# Reviewing a nanobody against a Streptomyces PqqD family chaperone

A tryptophan, flanked on its strand by a tyrosine and a glutamine, marked the site on this target, a lasso peptide biosynthesis PqqD family chaperone from Streptomyces. The binder was a 122-residue nanobody (VHH). All structures and binding effects here were computed rather than measured, and may be mistaken.

Target sequence: MTPLMAEQVSVVETEYGMVLLDERTGEYWQLTPSASTIVARLRDGGGVEEAVVALTRAFDVNEETARRDTLALVERLVQLQVMTR

Starting nanobody: DVQLVESGGGLVQAGGSLRLSCAASGFTFSDYWMYWGRQAPGKGREWVSGINPDGSHTAYASSVKGRFTISRDNAKNTLYLQMNNLKPEDTALYYCARGDGVRGFIYKISYWGQGTQVTVSS

The two are predicted to dock like this:
Amino acid sequence: MTPLMAEQVSVVETEYGMVLLDERTGEYWQLTPSASTIVARLRDGGGVEEAVVALTRAFDVNEETARRDTLALVERLVQLQVMTR
Amino acid sequence: DVQLVESGGGLVQAGGSLRLSCAASGFTFSDYWMYWGRQAPGKGREWVSGINPDGSHTAYASSVKGRFTISRDNAKNTLYLQMNNLKPEDTALYYCARGDGVRGFIYKISYWGQGTQVTVSS
């Protein structure tokens, strides 16, 4: 499954992580470094498994936890209409 | 009620400096990420800077990095933005906002203040 950023969402890269702007609603969201890693892999056309690998390489987290967190983040971003499936 | 009140704006010549303040009330200021944003005439709102609760992490938009410094004084419930080497492009209504954590991965940026006008003449 390869979820996509919604067309109205702009991404601002920062030293801490990404800031997302939903240009339709005017809402801003700040992502943690780990959430930013997930979103970056998905924006590059990767899937959930590529995001999981990136998390396990960049952070002290096992594969099971990384997959759970990746799926949870994607679900949340779809609920916020920031991503589409 | 959460209240954020910005001050310190004004008219300044290009190359000049200003320090903005944001007085916070109605919540435990030291528990929250705080942010500055701005809106220039005819443009959408732009995220400018953020700072974590204890001030140990800061972040900046690329357009202001190296010129602007965000800081906070948790004893005074006040957020600051030091703006140096101001450019006409920095002309905007500047406002502060508070972050609300969402399950540890993502923070909603909300409770925007009324704003303080900064006008940079060339």
């Amino acid at each position: 499954m390869t979820p996509l950023m919604a067309e109205q969402v702009s991404v601002v890269e920062t030293e801490y992580g990404m800031v997302l702007l939903d240009e339709r609603t005017g809402e801003y969201w700040q992502l943690t470094p780990s959430a930013s890693t997930i979103v970056a892999r998905l924006r590059d056309g990767g899937g959930v498994e590529e995001a999981v690998v990136a998390l396990t390489r960049a952070f002290d987290v096992n594969e099971e936890t990384a997959r759970r967190d990746t799926l949870a983040l994607v679900e949340r971003l779809v609920q916020l209409q920031v991503m589409t499936r | 009620d959460v209240q954020l009140v910005e001050s310190g704006g004004g008219l300044v010549q290009a190359g000049g400096s200003l320090r903005l303040s944001c007085a916070a009330s109605g919540f435990t200021f030291s528990d929250y990420w705080m942010y500055w944003g701005r809106q220039a005439p005819g443009k959408g709102r732009e995220w400018v800077s953020g700072i974590n609760p204890d001030g140990s992490h800061t972040a900046y938009a690329s357009s202001v990095k190296g010129r602007f410094t965000i800081s906070r004084d948790n004893a005074k419930n006040t957020l600051y933005l030091q703006m140096n080497n101001l450019k006409p492009e920095d002309t905007a209504l500047y406002y502060c906002a508070r972050g609300d954590g969402v399950r540890g991965f993502i923070y909603k940026i909300s409770y925007w203040g009324q704003g303080t006008q900064v006008t940079v003449s060339s």

Numbering runs sequentially along each chain and follows no antibody scheme. In the starting model, the binder's CDR3 ran alongside the strand bearing that tryptophan, Trp29. Binder Phe105, Tyr107 and Ile109 made backbone hydrogen bonds with target Thr32, Gln30 and Tyr28, respectively. CDR1 met target Tyr16 and Gln30, while the framework reached target Glu15 and Tyr28. Each round applied substitutions to the current lead, the best design up to that point.

## Round 1. I109Y

I109Y greatly weakened predicted binding to the target. Binder Ile109 had paired its backbone with target Tyr28 and packed against that residue, whereas the variant could not be placed reliably. A rigid aromatic ring may have been too bulky for this spot.

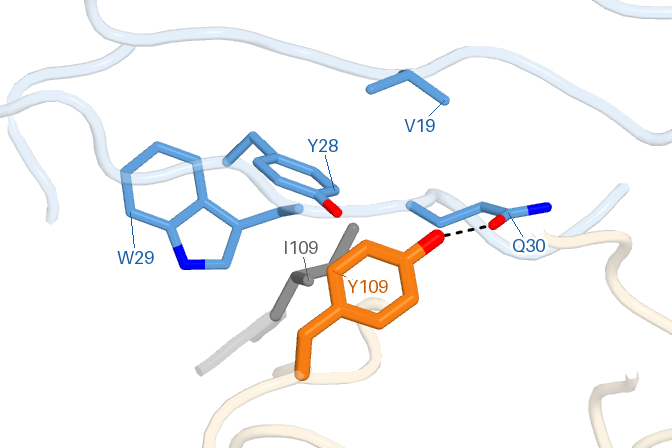
I109Y beside target Val19, Tyr28, Trp29 and Gln30, with the old side chain gray, the new one orange and target residues blue. The close-ups each come from a single predicted structure, whose polar contacts are dashed; a bond that most other predictions lack is treated as absent in the text.

## Round 2. K108M

The K108M variant probably bound the target far worse, according to the prediction. Lys108 in CDR3 had formed a salt bridge with target Glu27 and lain against target Trp29. Methionine kept a long chain but dropped the charge, and no dependable complex emerged, suggesting that Glu27 needed a polar partner.

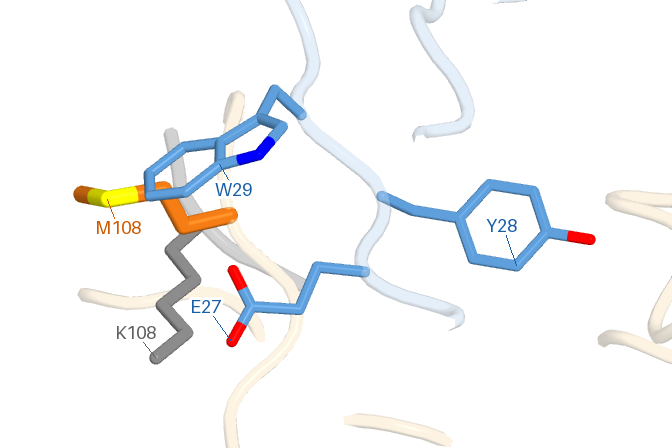
K108M laid onto the earlier design's pose, near target Glu27, Tyr28 and Trp29.

## Round 3. W33N/G104Y

Per the model, W33N/G104Y probably impaired recognition of the target severely. Trp33 in CDR1 had covered target Tyr16 and Gln30, while Gly104 in CDR3 only grazed target Thr32. The variant's placement was uncertain. Either losing the broad indole or restricting the loop at its glycine could have been responsible.

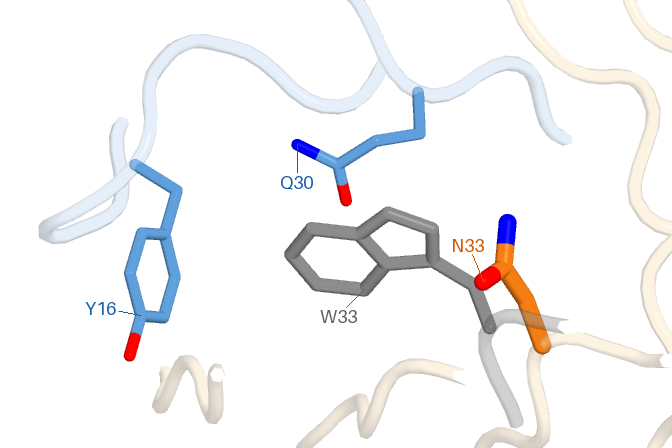
W33N with target Tyr16 and Gln30.

## Round 4. I109A

I109A weakened computed binding. Alanine retained the backbone pairing and packing with target Tyr28, but binder Arg45, Glu46 and Trp47 lost their hydrogen bonds to it, and new packing elsewhere did not compensate. Together with round 1, this suggested that isoleucine's size and shape helped seat the target tyrosine against the framework.

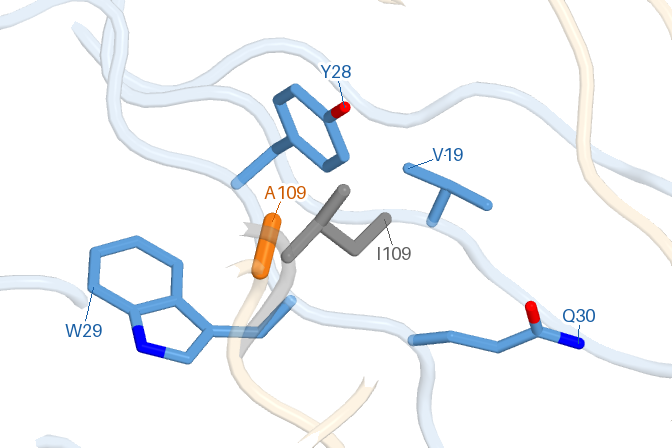
I109A among target Val19, Tyr28, Trp29 and Gln30.

## Round 5. Y32H

The Y32H variant probably bound better, by the model's estimate, and became the current lead. Neither tyrosine nor histidine at this CDR1 position touched the target consistently. Binder Val102 gained packing against target Arg76, but the contacts offered no direct explanation for the improvement.

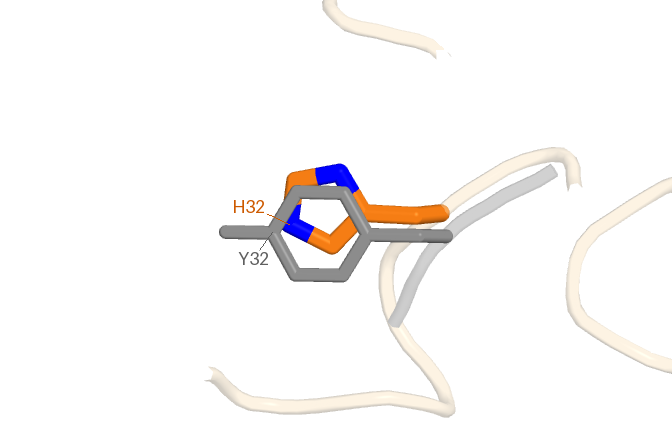
Y32H, with no target residue close enough to be drawn.

## Round 6. W33Y

In the prediction, W33Y probably damaged recognition badly. Binder Trp33 had rested on target Tyr16 and Gln30, and with tyrosine there the model found no convincing arrangement. An aromatic ring alone was apparently insufficient, which pointed to a need for the indole's larger surface or particular shape.

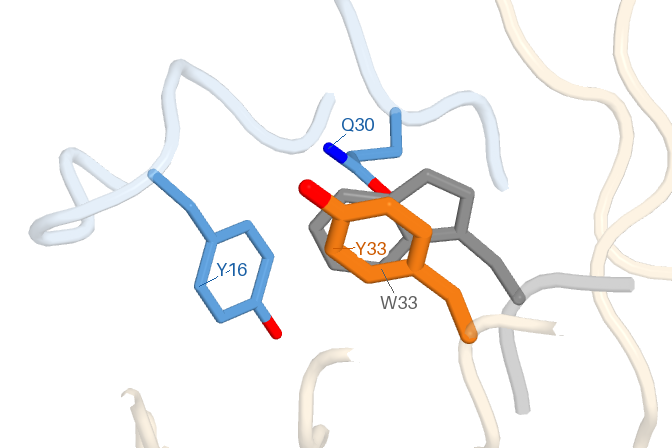
W33Y next to target Tyr16 and Gln30.

## Round 7. W33Y/V102T

W33Y/V102T sharply reduced predicted binding. Besides removing the tryptophan, it put a hydroxyl into CDR3 where Val102 had touched target Arg76. No trustworthy complex resulted. Since W33Y alone had already fared very poorly, the round said little about threonine.

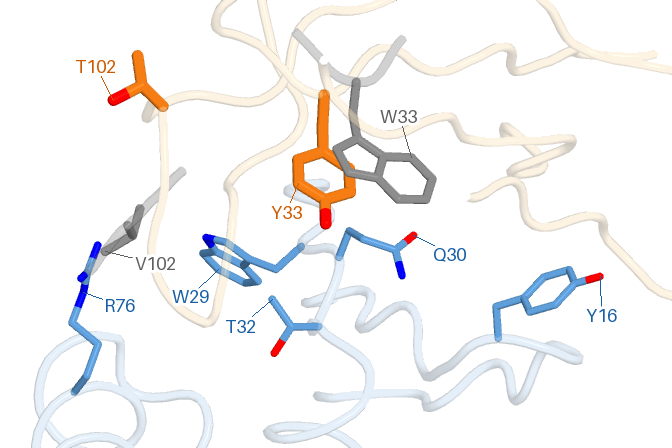
W33Y/V102T with target Tyr16, Trp29, Gln30, Thr32 and Arg76.

## Round 8. K108H

The K108H variant was modelled as probably binding worse. Histidine stayed against target Trp29 but replaced the salt bridge to target Glu27 with a hydrogen bond, and binder Phe105 lost a hydrogen bond to target Thr32. The penalty was milder than methionine's, consistent with a polar, mostly neutral ring partly standing in for lysine.

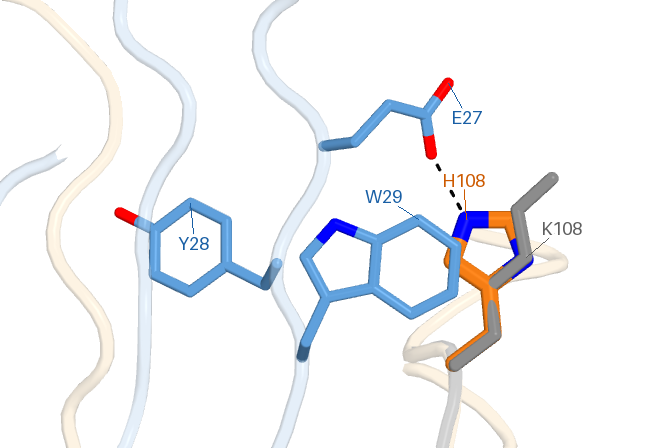
K108H beside target Glu27, Tyr28 and Trp29.

## Round 9. W33I/Y107H/K108M

Per the model, W33I/Y107H/K108M probably impaired recognition greatly, leaving no reliable structure to inspect. It removed both the indole over target Tyr16 and the charge facing target Glu27, each already implicated. Binder Tyr107 had bonded to target Gln30 through its backbone, and the effect of histidine there could not be separated.

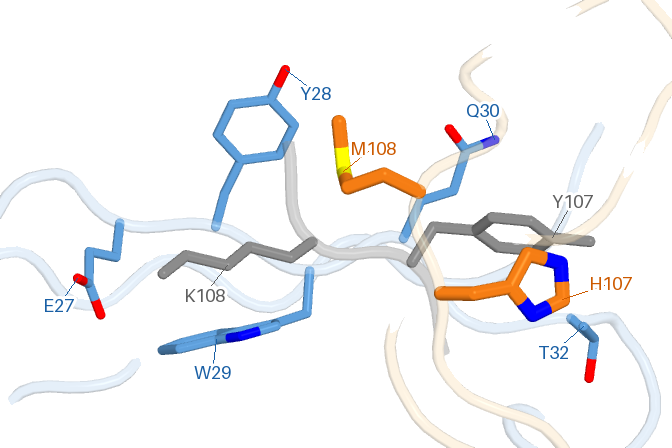
Y107H/K108M along target Glu27, Tyr28, Trp29, Gln30 and Thr32.

## Round 10. A59K/F105L/Y107L

A59K/F105L/Y107L weakened modelled binding by a wide margin. Ala59 in CDR2 had sat against target Thr14, binder Phe105 against target Asp69, Ala72 and Leu73, and binder Tyr107 alongside target Gln30. The variant had no well-defined orientation. Lysine might have crowded Thr14, though either leucine could also have contributed.

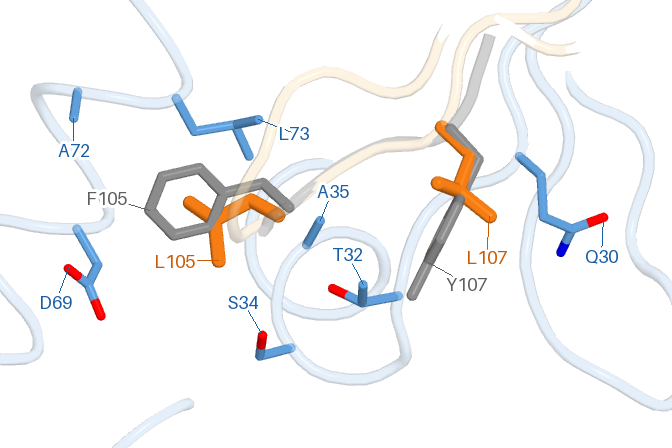
F105L/Y107L with target residues including Gln30, Thr32, Asp69, Ala72 and Leu73.

## Round 11. G104S/K108M

The G104S/K108M variant probably bound far worse in the model. Binder Gly104 had only brushed target Thr32, whereas binder Lys108 had paired with target Glu27. As in round 2, the complex could not be predicted with confidence, so methionine may have been enough to cause the decline.

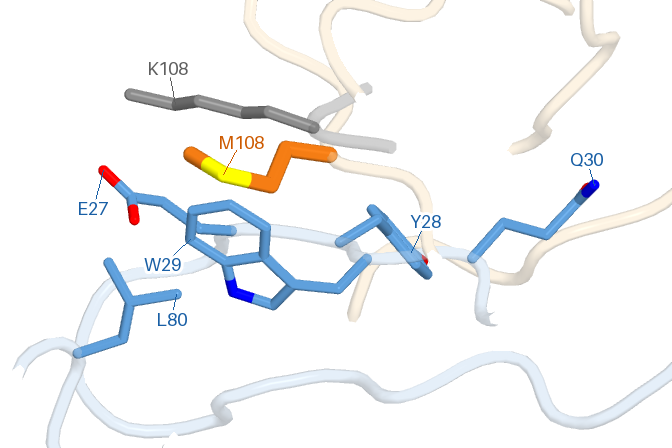
K108M laid onto the earlier design's pose, with target Glu27, Tyr28, Trp29, Gln30 and Leu80.

## Round 12. I106V

By the calculation, I106V probably impaired recognition. Ile106 in CDR3 had reached target Trp29, Leu31 and Leu77, a hydrophobic patch between strand and helix. Valine, one carbon shorter, kept the strand contacts but no longer reached Leu77, and binder Phe105 lost a hydrogen bond to target Thr32. The patch was likely left underfilled.

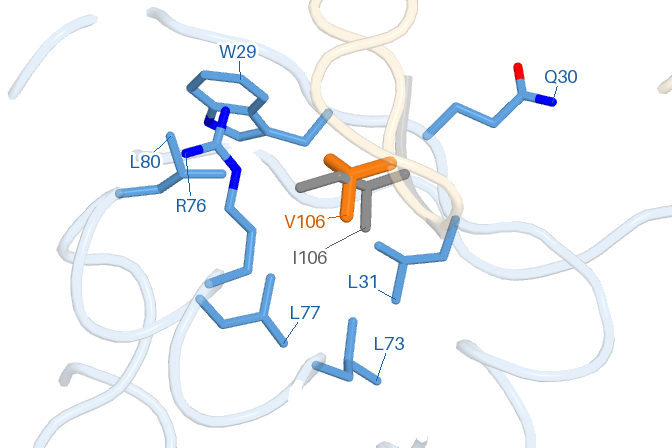
I106V amid target residues including Trp29, Leu31, Leu73, Leu77 and Leu80.

## Round 13. W33T/Y35L/K108Y

W33T/Y35L/K108Y greatly lowered predicted affinity and gave no credible binding geometry. Leucine could not reproduce the hydrogen bond from Tyr35 in CDR1 to target Gln30. However, the packing of binder Trp33 and the salt bridge of binder Lys108 were removed too, so no single substitution could be blamed.

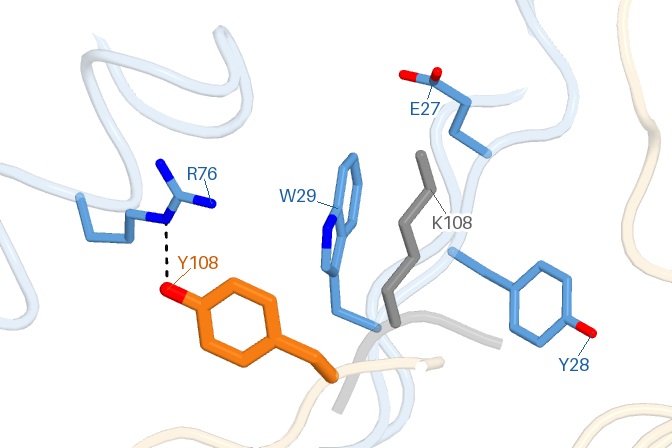
K108Y near target Glu27, Tyr28, Trp29 and Arg76.

## Round 14. F105N/I106W/I109M

The F105N/I106W/I109M variant probably bound far worse, as computed, although its backbone pairing survived. Binder Asn105 kept target Leu73 but lost Asp69 and Ala72. Binder Trp106 added target Leu73, Arg76 and Leu80 while losing Leu77, and binder Met109 added target Val19 and Gln30. Binder Val102 also parted from target Arg76. Broader contact may have come with a poorer fit, but the cause was not isolated.

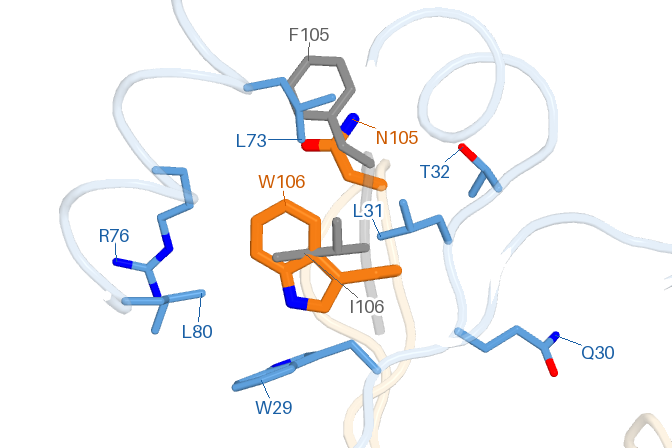
F105N/I106W with target residues including Trp29, Leu31, Thr32, Leu73, Arg76 and Leu80.

## Round 15. F105D

Per the model, F105D probably enhanced recognition, and it joined Y32H in the current lead. Aspartate preserved the backbone pairing with target Thr32 and packed against target Thr32 and Ala35, giving up the phenyl ring's contacts with Asp69, Ala72 and Leu73. Binder Arg103 settled against target Ala72 and Arg76. A small acidic residue may have suited this neighborhood of arginines, although it formed no salt bridge to the target here.

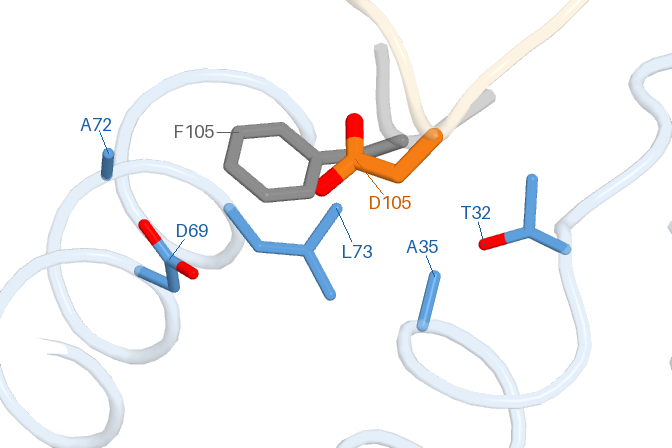
F105D beside target Thr32, Ala35, Asp69, Ala72 and Leu73.

## Round 16. N52S/V102I

N52S/V102I strengthened predicted binding, and both substitutions were carried forward. Position 52 in CDR2 made no lasting target contact before or after. Binder Ile102 touched target Trp29 and Arg76, as valine had, while binder Arg45 and Arg103 lost some packing. Isoleucine may have filled its space better, but the contacts neither explained the gain nor assigned it to one substitution.

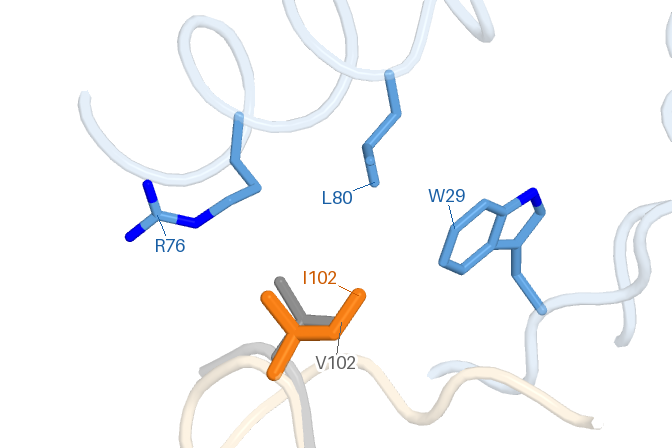
V102I with target Trp29, Arg76 and Leu80.

## Round 17. H32Y/D105F

The H32Y/D105F variant, which restored two starting residues, probably bound worse in the prediction. Binder Phe105 kept the backbone bond to target Thr32 and regained contact with target Leu73, while binder Tyr32 had no consistent partner. The result agreed with rounds 5 and 15 without separating the two effects, and the current lead kept His32 and Asp105.

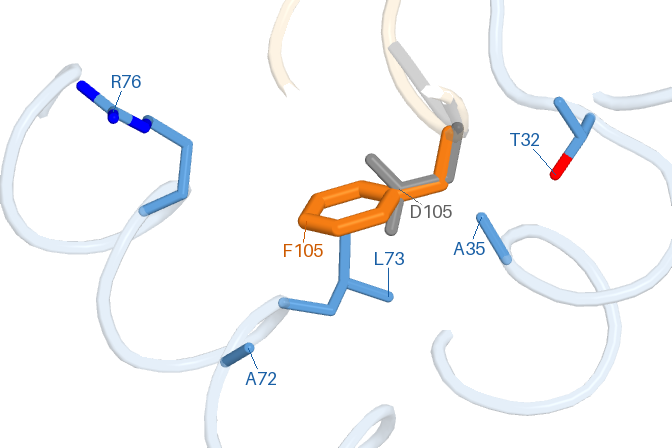
D105F near target Thr32, Ala35, Ala72, Leu73 and Arg76.

## Round 18. Y107I

According to the model, Y107I probably left recognition intact, and the current lead stayed as it was. Both residues bonded to target Gln30 through the backbone, which plausibly explained why exchanging the side chain mattered little. Binder Arg103 regained packing against target Arg76 without evident benefit.

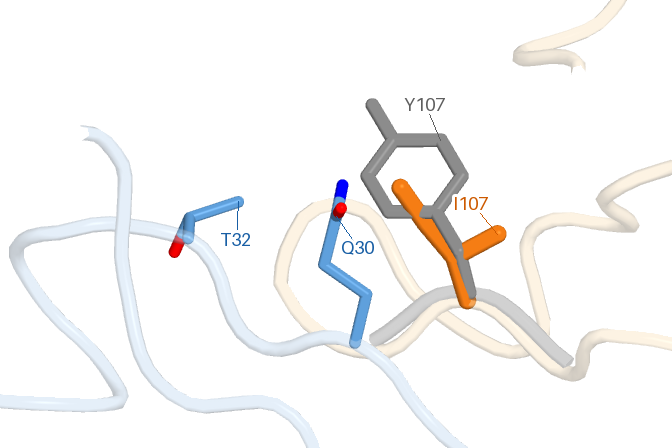
Y107I alongside target Gln30 and Thr32.

## Round 19. R103G/G104D/K108H

R103G/G104D/K108H strengthened computed binding and became the current lead. Binder Arg103 had held a positive charge close to target Arg76, which glycine merely grazed. Binder Asp104, like the glycine before it, hardly met target Thr32. Binder His108 again traded the salt bridge with target Glu27 for a hydrogen bond while staying against Trp29.

Elsewhere, binder Asp105 gained a salt bridge with target Arg76 and binder Ile102 reached target Leu80, though binder Ile106 lost contact with Arg76. Because K108H alone had been unfavorable, better charge matching around Arg76 was a plausible source of the gain, but neither R103G nor G104D was tested alone.

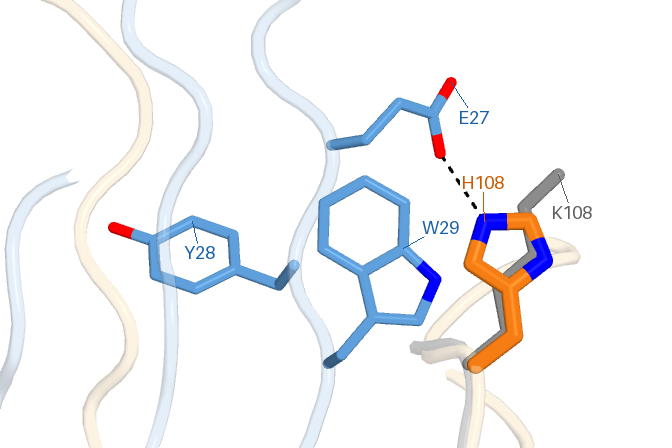
K108H with target Glu27, Tyr28 and Trp29.

## The final design

The best design overall came from round 19 and carried Y32H/N52S/V102I/R103G/G104D/F105D/K108H. It was predicted to bind far better than the starting nanobody, with a confidently modelled interface.

Final sequence: DVQLVESGGGLVQAGGSLRLSCAASGFTFSDHWMYWGRQAPGKGREWVSGISPDGSHTAYASSVKGRFTISRDNAKNTLYLQMNNLKPEDTALYYCARGDGIGDDIYHISYWGQGTQVTVSS

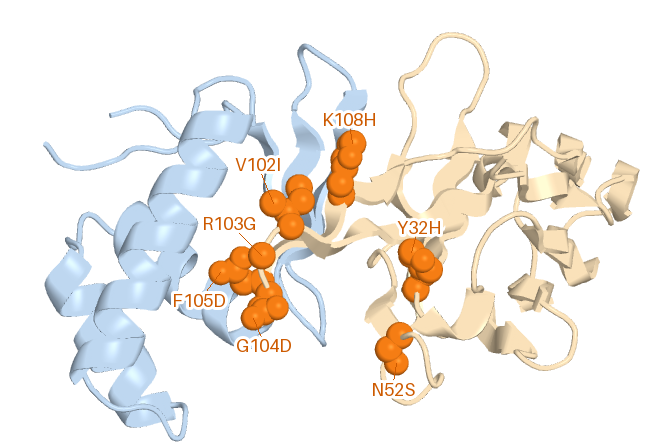
The whole final complex, with the target pale blue, the binder pale orange and side chains that differ from the start as orange spheres.

## What this target wants from a binder

The predictions favored a CDR3 that paired its backbone with target Tyr28, Gln30 and Thr32 and carried closely fitted hydrophobic side chains. Isoleucine at binder position 106 filled the patch formed by target Trp29, Leu31, Leu73, Leu77 and Leu80, and isoleucine at 109 suited target Tyr28. Binder position 107 worked through its backbone and accepted either tyrosine or isoleucine.

Around that core, the models preferred tryptophan at binder position 33, over target Tyr16 and Gln30, and a polar partner for target Glu27 at position 108, where lysine beat histidine in the only direct comparison. Near target Arg76, they favored aspartate at binder position 105 within a more acidic loop. Binder Tyr35, Arg45, Trp47, Tyr60 and Lys65 also supported the final interface, although none was varied alone.

The changes to avoid, on these predictions, were replacing binder Trp33, putting methionine at 108, shortening either core isoleucine and introducing tyrosine at 109. Evidence from combined substitutions also argued, less firmly, against tryptophan at 106 and against a positive charge beside target Arg76.